# Mutating a minibinder against DinB

The target is the damage-inducible protein DinB from Betaproteobacteria.

Target sequence: MHTKKLLLNLFEYKAWANTDLYQLMGTLSPGEHARELHDAIRILNHIYVVDQIFIANLQSEQHGFTALNTKETPTLADLQHGVQHVDRWYIDYVAAQHETRFADDIRFSFVDGTPGCMSRGEMLLHVATHGNYHRGQWAASCSRLANNRQKIR

Starting binder: ERSYFQWFAKFEFGNDDDDFDDDLTLEEKSAAMIKMQLEGLAKYLKFRKKLAKALKDDDEFFKELMKRAKKFLKAVAEAMKLLAKERKAARKQ

In silico complex, binder last:
Amino acid sequence: MHTKKLLLNLFEYKAWANTDLYQLMGTLSPGEHARELHDAIRILNHIYVVDQIFIANLQSEQHGFTALNTKETPTLADLQHGVQHVDRWYIDYVAAQHETRFADDIRFSFVDGTPGCMSRGEMLLHVATHGNYHRGQWAASCSRLANNRQKIR
Amino acid sequence: ERSYFQWFAKFEFGNDDDDFDDDLTLEEKSAAMIKMQLEGLAKYLKFRKKLAKALKDDDEFFKELMKRAKKFLKAVAEAMKLLAKERKAARKQ
């Protein structure tokens, strides 16, 4: 069983799930549920920030984030566009790796300055699965939104 | 809101404020963190299944959703095994 093939499956799912989720978010009216929509966007933006931090760490580059969410909340459209770019980046990154490179250790700094060391494969597995916890939070937030509306348009 | 790297460090390295037993090894904490992430996937799928019914999506959408989720979960389990084996091989020096 090849690690690359398994990781590609994970990131292809991530991209597919995000495409569906953002299309669904685009049909939600902000009306009386503006706070719930804002909170849902904040959850998704956290995933996006973490994904970008790992892009930089995987390449041994600086990223400039000092927290795991931004102070400003992006528009849904801007967030969707950024996430689509990130999801494509991960798929292309994994596809470009020779199978032996997933065991290589990568040293990085956590946002708080603490040193970290993980294999490339471990970092990628983490990224591919990290968002699932937060998509569960998103689903809980959006369940109240869906329960309060008869239709989603 | 707690910084993700503070939260990440608590799951990976057993820092004081996490929900995990401080006696767990780094490997055990990593597995517990992955399990929490997969529990979130289950919440997402439960919600999306309910929503698909409310939107009157046909059986083809739901079949595709379940097919992709099964493939994802199988791939996570297999990747965890392979990465753990590669980690042991790299560390036997």
């Amino acid at each position: 069983m090849h690690t690359k093939k398994l990781l590609l499956n994970l990131f292809e799912y991530k991209a597919w799930a995000n495409t569906d989720l953002y299309q669904l978010m685009g049909t939600l009216s902000p009306g009386e549920h503006a706070r719930e929509l804002h909170d849902a966007i904040r959850i998704l933006n956290h995933i996006y920030v973490v994904d970008q931090i790992f892009i930089a760490n995987l390449q041994s580059e600086q990223h400039g984030f000092t927290a795991l969410n931004t102070k400003e909340t992006p528009t849904l459209a801007d967030l969707q566009h950024g996430v689509q770019h990130v999801d494509r980046w991960y798929i292309d990154y994994v596809a470009a790796q020779h199978e032996t490179r997933f065991a290589d250790d990568i040293r990085f700094s956590f946002v708080d300055g603490t040193p970290g060391c993980m294999s490339r494969g471990e970092m990628l597995l983490h990224v591919a699965t990290h968002g699932n916890y937060h998509r569960g939070q998103w689903a809980a937030s959006c369940s109240r939104l869906a329960n309060n509306r008869q239709k989603i348009r | 809101e707690r910084s993700y790297f503070q939260w990440f460090a608590k799951f990976e390295f057993g820092n004081d404020d996490d929900d995990f037993d401080d006696d767990l090894t780094l490997e055990e904490k990593s597995a517990a963190m992955i399990k929490m992430q997969l529990e979130g996937l289950a919440k997402y799928l439960k919600f999306r299944k309910k929503l698909a019914k409310a939107l009157k999506d046909d059986d083809e959408f739901f079949k595709e959703l379940m097919k992709r989720a099964k493939k994802f979960l199988k791939a996570v389990a297999e990747a965890m095994k392979l990465l753990a084996k590669e980690r042991k091989a790299a560390r036997k020096q």

All structures and outcomes here are computed predictions, untested by experiment.

## Trial 1: Y4F

Binder Tyr4, in helix 1, rests against target His126. What happens when Y4F removes its hydroxyl?

Result: Predicted affinity is about the same, and the starting design remains the running best. Phe4 has no steady target contact, suggesting that the original one contributes little here.

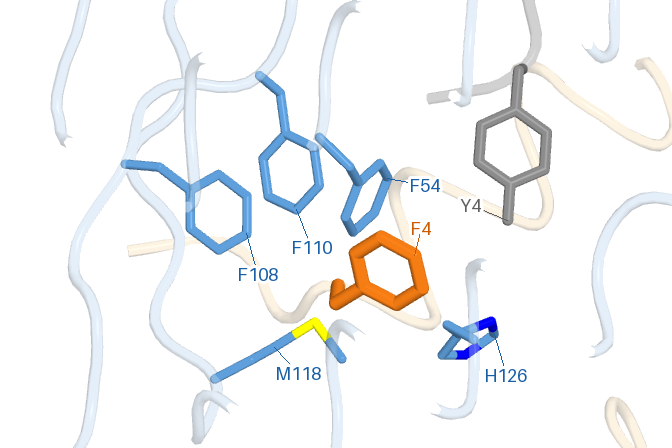
Y4F, with the old side chain gray, the new one orange, and target residues including Phe110 and His126 blue. These views use one predicted model apiece and draw its polar contacts as dashes; the text goes by what most predictions agree on, which may be fewer bonds.

## Trial 2: F5K

Binder Phe5, next in helix 1, has no lasting contact with DinB. Does F5K, exchanging a ring for a positive charge, matter?

Result: Predicted affinity holds level. Lys5 also finds no partner, which probably explains the tolerance.

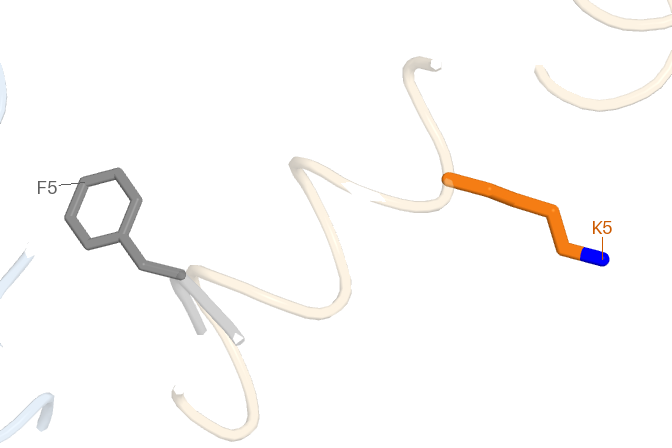
F5K, with no target residue near enough to draw.

## Trial 3: L55Y

In helix 2, binder Leu55 makes no consistent target contact. What does the longer, aromatic side chain of L55Y do?

Result: There is no appreciable change in predicted affinity. Tyr55 lies against target Arg149 and hydrogen bonds to its backbone, but that bond may merely replace one with water.

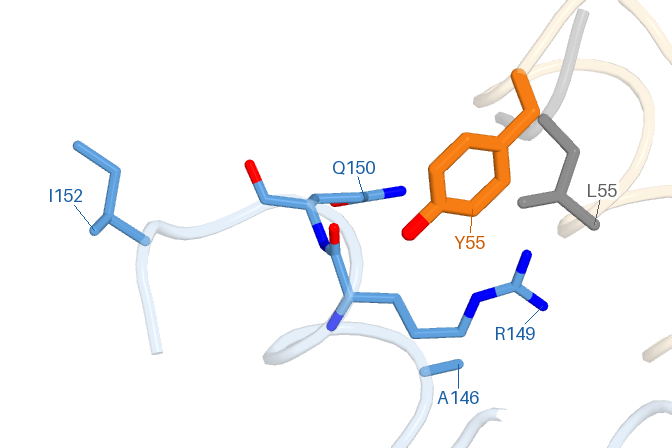
L55Y beside target Ala146, Arg149 and Gln150.

## Trial 4: G40S/R68K

Binder Gly40, in helix 2, only grazes target Asn132, Tyr133 and Gly136, while binder Arg68, in helix 3, lies against target Tyr13 and Trp16. How does G40S/R68K fare?

Result: Predicted affinity increases, and both mutations enter the running best. Ser40 fits against target Asn132 and Tyr133, and Lys68 keeps the arginine's aromatic partners. Elsewhere, binder Tyr4 gains contact with target Leu125 and a hydrogen bond to target Thr129. Serine may fill a small gap and make the helix less flexible than glycine does, but neither mutation is tested alone, so the credit belongs to the pair.

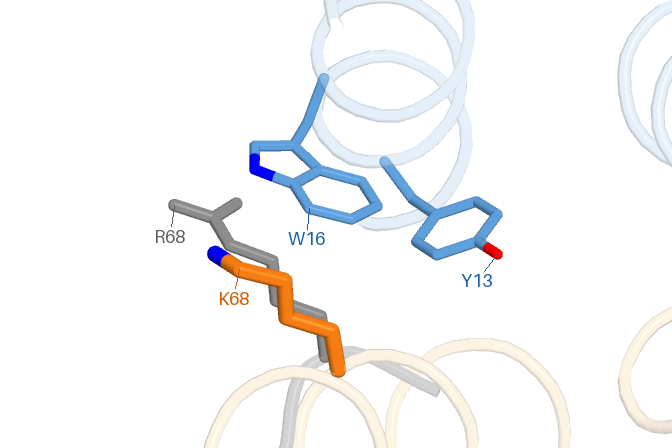
R68K beside target Tyr13 and Trp16.

## Trial 5: K50H

Binder Lys50, in helix 2, hydrogen bonds to target Asn147. What if K50H puts a shorter, mostly neutral side chain there?

Result: Predicted affinity hardly moves. His50 instead touches target Ala146 and bonds to its backbone, plausibly an even trade.

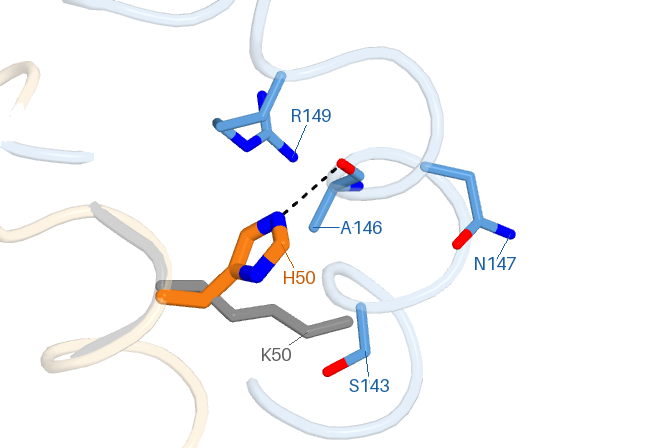
K50H near target Ala146 and Asn147.

## Trial 6: L65A/R87T

In helix 3, binder Leu65 touches target Trp16, and binder Arg87 forms salt bridges with target Asp105 and Glu122. What follows when L65A/R87T shortens both?

Result: The variant roughly matches the running best in predicted affinity. Ala65 still reaches target Trp16, and Thr87 hydrogen bonds to target Ser119. The lost salt bridges may be worth little in water, or new contacts may compensate, including a bond from binder Glu86 to target Thr3.

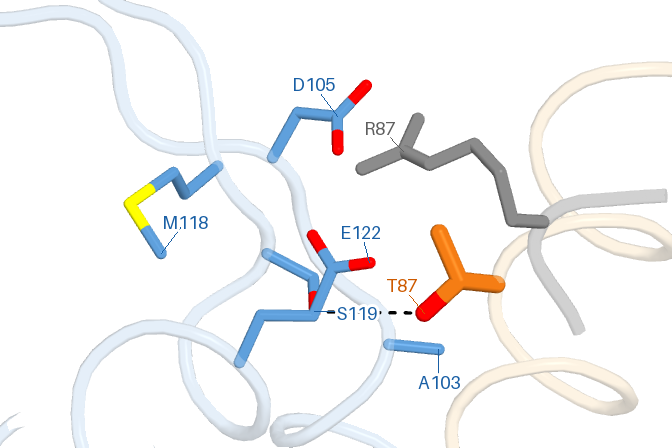
R87T with target Asp105, Ser119 and Glu122.

## Trial 7: F11T/E78L

Binder Phe11, in helix 1, nestles among target Phe54, Phe108, Phe110 and His126, and binder Glu78, in helix 3, meets target Leu6. What is the effect of F11T/E78L?

Result: Predicted affinity stays about level. Thr11 loses target Phe108 but keeps the other partners and hydrogen bonds to the histidine, while Leu78 still meets target Leu6. The new bond or the more hydrophobic leucine could offset the missing ring.

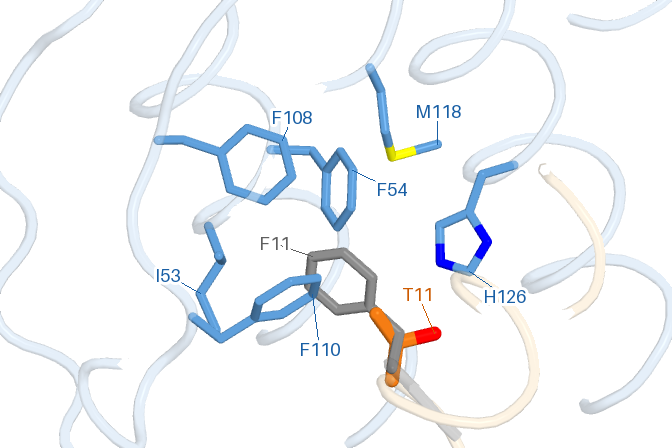
F11T among target Phe54, Phe108, Phe110 and His126.

## Trial 8: K71E

Binder Lys71, in helix 3, leans on target Asn9 and bonds to it through the binder backbone. Does reversing the charge with K71E make a difference?

Result: Predicted affinity is essentially unchanged. Glu71 only brushes target Asn9, so this contact with an uncharged partner appears dispensable.

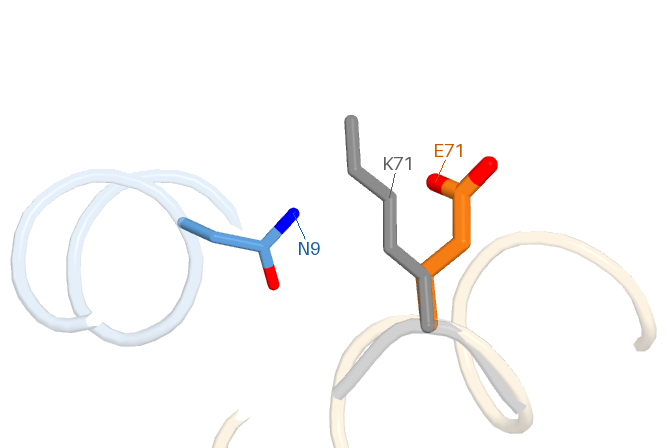
K71E beside target Asn9.

## Trial 9: L82F

Binder Leu82, in helix 3, scarcely reaches target Thr3 and Leu6. What does the added bulk of L82F bring?

Result: It leaves predicted affinity much as it was. Phe82 settles against target Thr3, a small polar residue that probably offers a ring little hydrophobic surface.

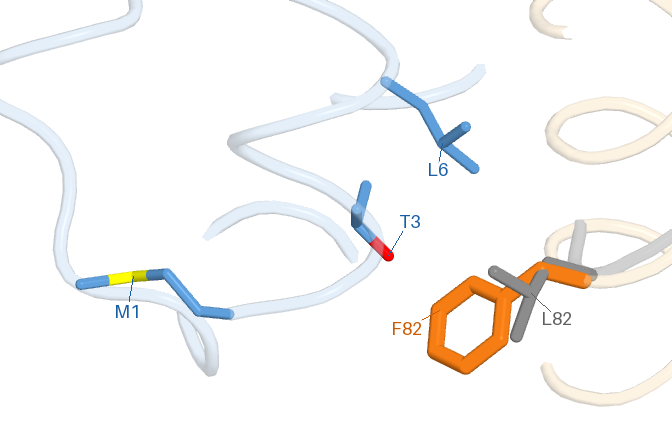
L82F near target Met1, Thr3 and Leu6.

## Trial 10: F11Y/K71E

Binder Phe11 sits in the aromatic cluster around target Phe54, and binder Lys71 meets target Asn9. How does F11Y/K71E, adding a hydroxyl and reversing a charge, compare?

Result: Predicted affinity is comparable. Tyr11 gains target Val50 and Leu68 but loses target Phe108, and Glu71 again just grazes the asparagine. Since K71E alone is neutral, the cluster seems to accept the hydroxyl without rewarding it.

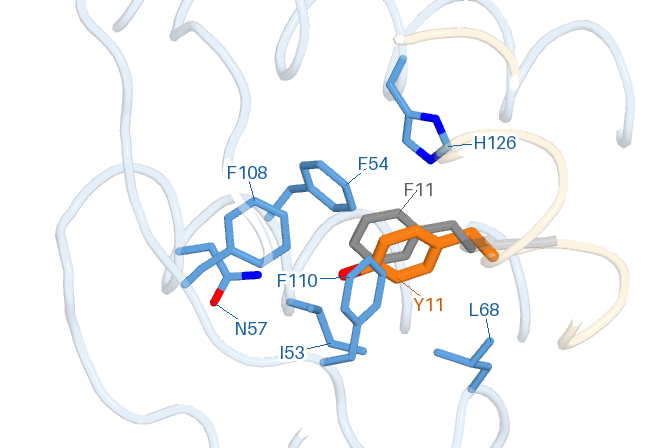
F11Y among target Phe54, Leu68, Phe110 and His126.

## Trial 11: M36I

Binder Met36, in helix 2, lies against target Tyr133. What happens when M36I substitutes a branched side chain?

Result: No real shift in predicted affinity follows. Ile36 touches the same ring, suggesting that either hydrophobic shape serves.

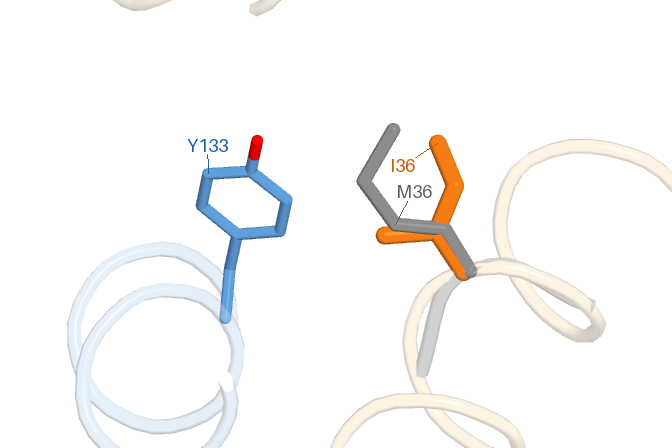
M36I beside target Tyr133.

## Trial 12: Y44F/K50S

Binder Tyr44, in helix 2, touches target Leu21, Trp138 and Ala139, and hydrogen bonds to target Asp20 and that leucine's backbone. Binder Lys50 bonds to target Asn147. What does Y44F/K50S do?

Result: Predicted affinity remains similar. Phe44 keeps target Leu21 and Trp138 without the hydrogen bonds, and Ser50 has no steady partner. Those bonds may only just repay the cost of taking polar groups out of water.

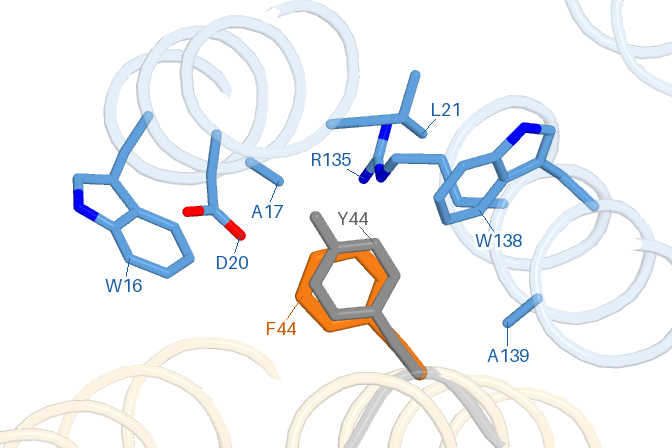
Y44F with target Asp20, Leu21 and Trp138.

## Trial 13: R48S/F72H

Binder Arg48, in helix 2, forms a salt bridge with target Asp20 and touches target Leu24. Binder Phe72, in helix 3, sits against target Leu10, Tyr13 and Asn132. How does the interface respond to R48S/F72H?

Result: Predicted affinity decreases sharply, and the pair is discarded. Ser48 has no steady contact, while His72 keeps target Leu10 and Tyr13 and hydrogen bonds to target Asn132. Binder Ser40, Tyr44 and Lys71 also lose interactions. The cause could be the missing salt bridge, a polar ring in a largely hydrophobic site, or both.

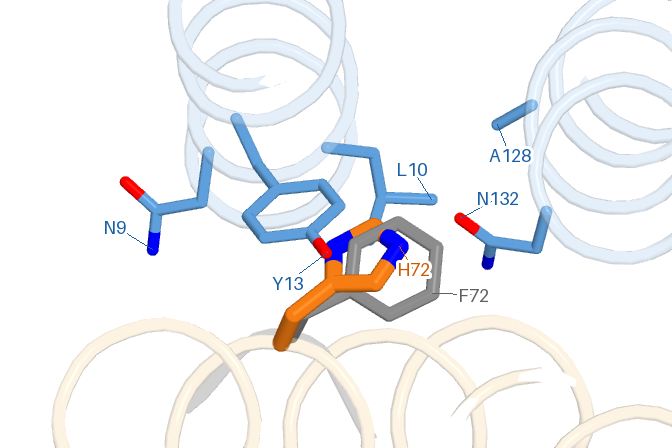
F72H with target Leu10, Tyr13 and Asn132.

## Trial 14: E12A

Binder Glu12, in helix 1, hydrogen bonds to target His130 and His134. What if E12A trims it to a methyl group?

Result: Predicted affinity increases, and E12A joins the running best. Ala12 rests against target Tyr133. Binder Phe8 gains target Thr129 and Tyr133, and binder Trp7 trades target Cys117 for Phe108, though binder Lys10 loses its salt bridge to target Asp112. Burying the glutamate's charge may cost more than its bonds return, whereas small, helix-favoring alanine may let the nearby rings settle.

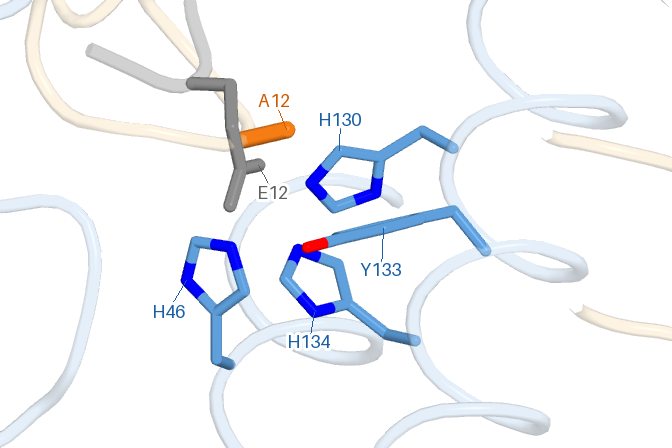
E12A near target His130, Tyr133 and His134.

## Trial 15: Y4L

Binder Tyr4 now touches target Leu125 and His126 and hydrogen bonds to target Thr129. What comes of making it aliphatic with Y4L?

Result: Predicted affinity decreases, so tyrosine stays. Leu4 meets target Glu122 and Leu125 but loses the histidine contact and the hydrogen bond. Because Y4F is neutral, an aromatic ring may be what matters. However, that trial uses a design lacking the bond to target Thr129, so the hydroxyl could now count too.

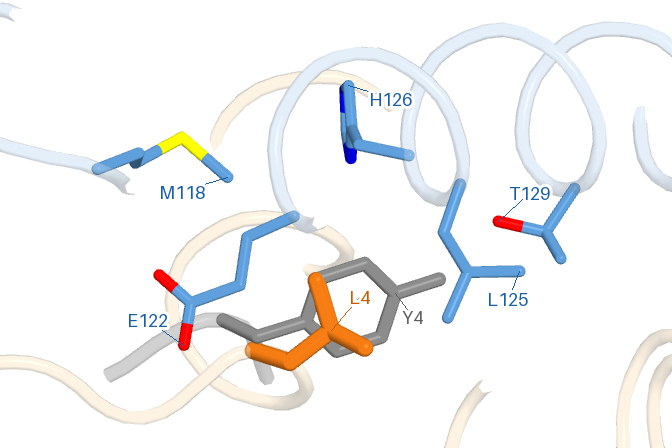
Y4L with target Glu122, Leu125, His126 and Thr129.

## Trial 16: F11Y/Y44Q

Binder Phe11 now contacts target Val50, Phe54, Leu68, Phe110 and His126, with its backbone bonded to target His46. Binder Tyr44 engages target Asp20, Leu21 and Trp138. Where does F11Y/Y44Q leave the design?

Result: Predicted affinity is about equal, and the running best stands. Tyr11 preserves the phenylalanine's contacts. Gln44 switches partners, hydrogen bonding to target Asn132 and touching target Arg135, Gly136 and Ala139, which may compensate for the lost ring.

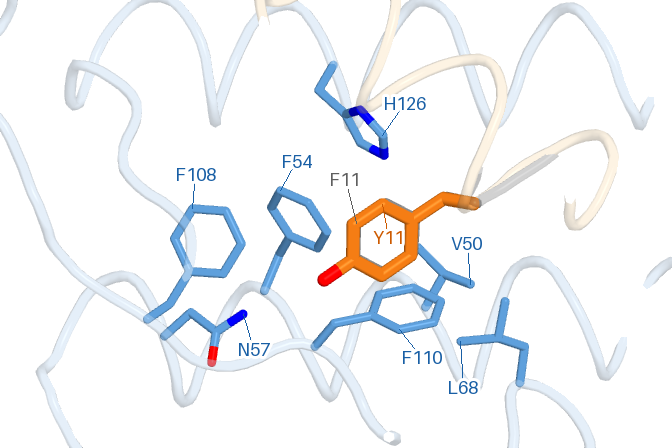
F11Y among target Val50, Phe54, Leu68 and Phe110.

## What DinB wants from a binder

The overall best design carries E12A/G40S/R68K. Its predicted affinity increases greatly over the start, and its interface is modelled with confidence.

Final binder: ERSYFQWFAKFAFGNDDDDFDDDLTLEEKSAAMIKMQLESLAKYLKFRKKLAKALKDDDEFFKELMKKAKKFLKAVAEAMKLLAKERKAARKQ

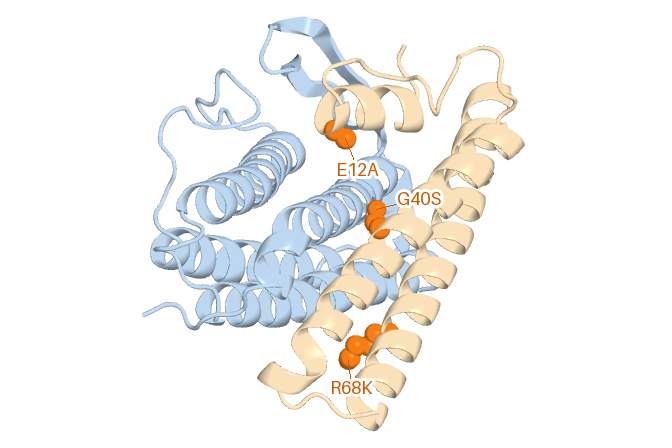
The final complex, with the target pale blue, the binder pale orange, and the E12A/G40S/R68K side chains as orange spheres.

The predictions favor an aromatic face on binder helix 1, where Tyr4, Trp7, Phe8 and Phe11 cover the surface around target Phe54, Phe110, His126 and Tyr133. Binder position 4 appears to prefer a ring, while position 11 is more forgiving. Beside target Tyr133, small binder residues are favored: alanine at 12 and serine at 40, the latter tested only together with lysine at 68.

In binder helices 2 and 3, the predictions favor keeping the positive Arg48 opposite target Asp20 and the hydrophobic Phe72 against target Leu10 and Tyr13, although their separate contributions are unknown. Binder positions 36, 44, 50, 71 and 82 tolerate the alternatives tried.

The choices to avoid in the binder are leucine at 4, glutamate at 12, and serine at 48 combined with histidine at 72. An extra hydrogen bond alone is no assurance that predicted affinity increases.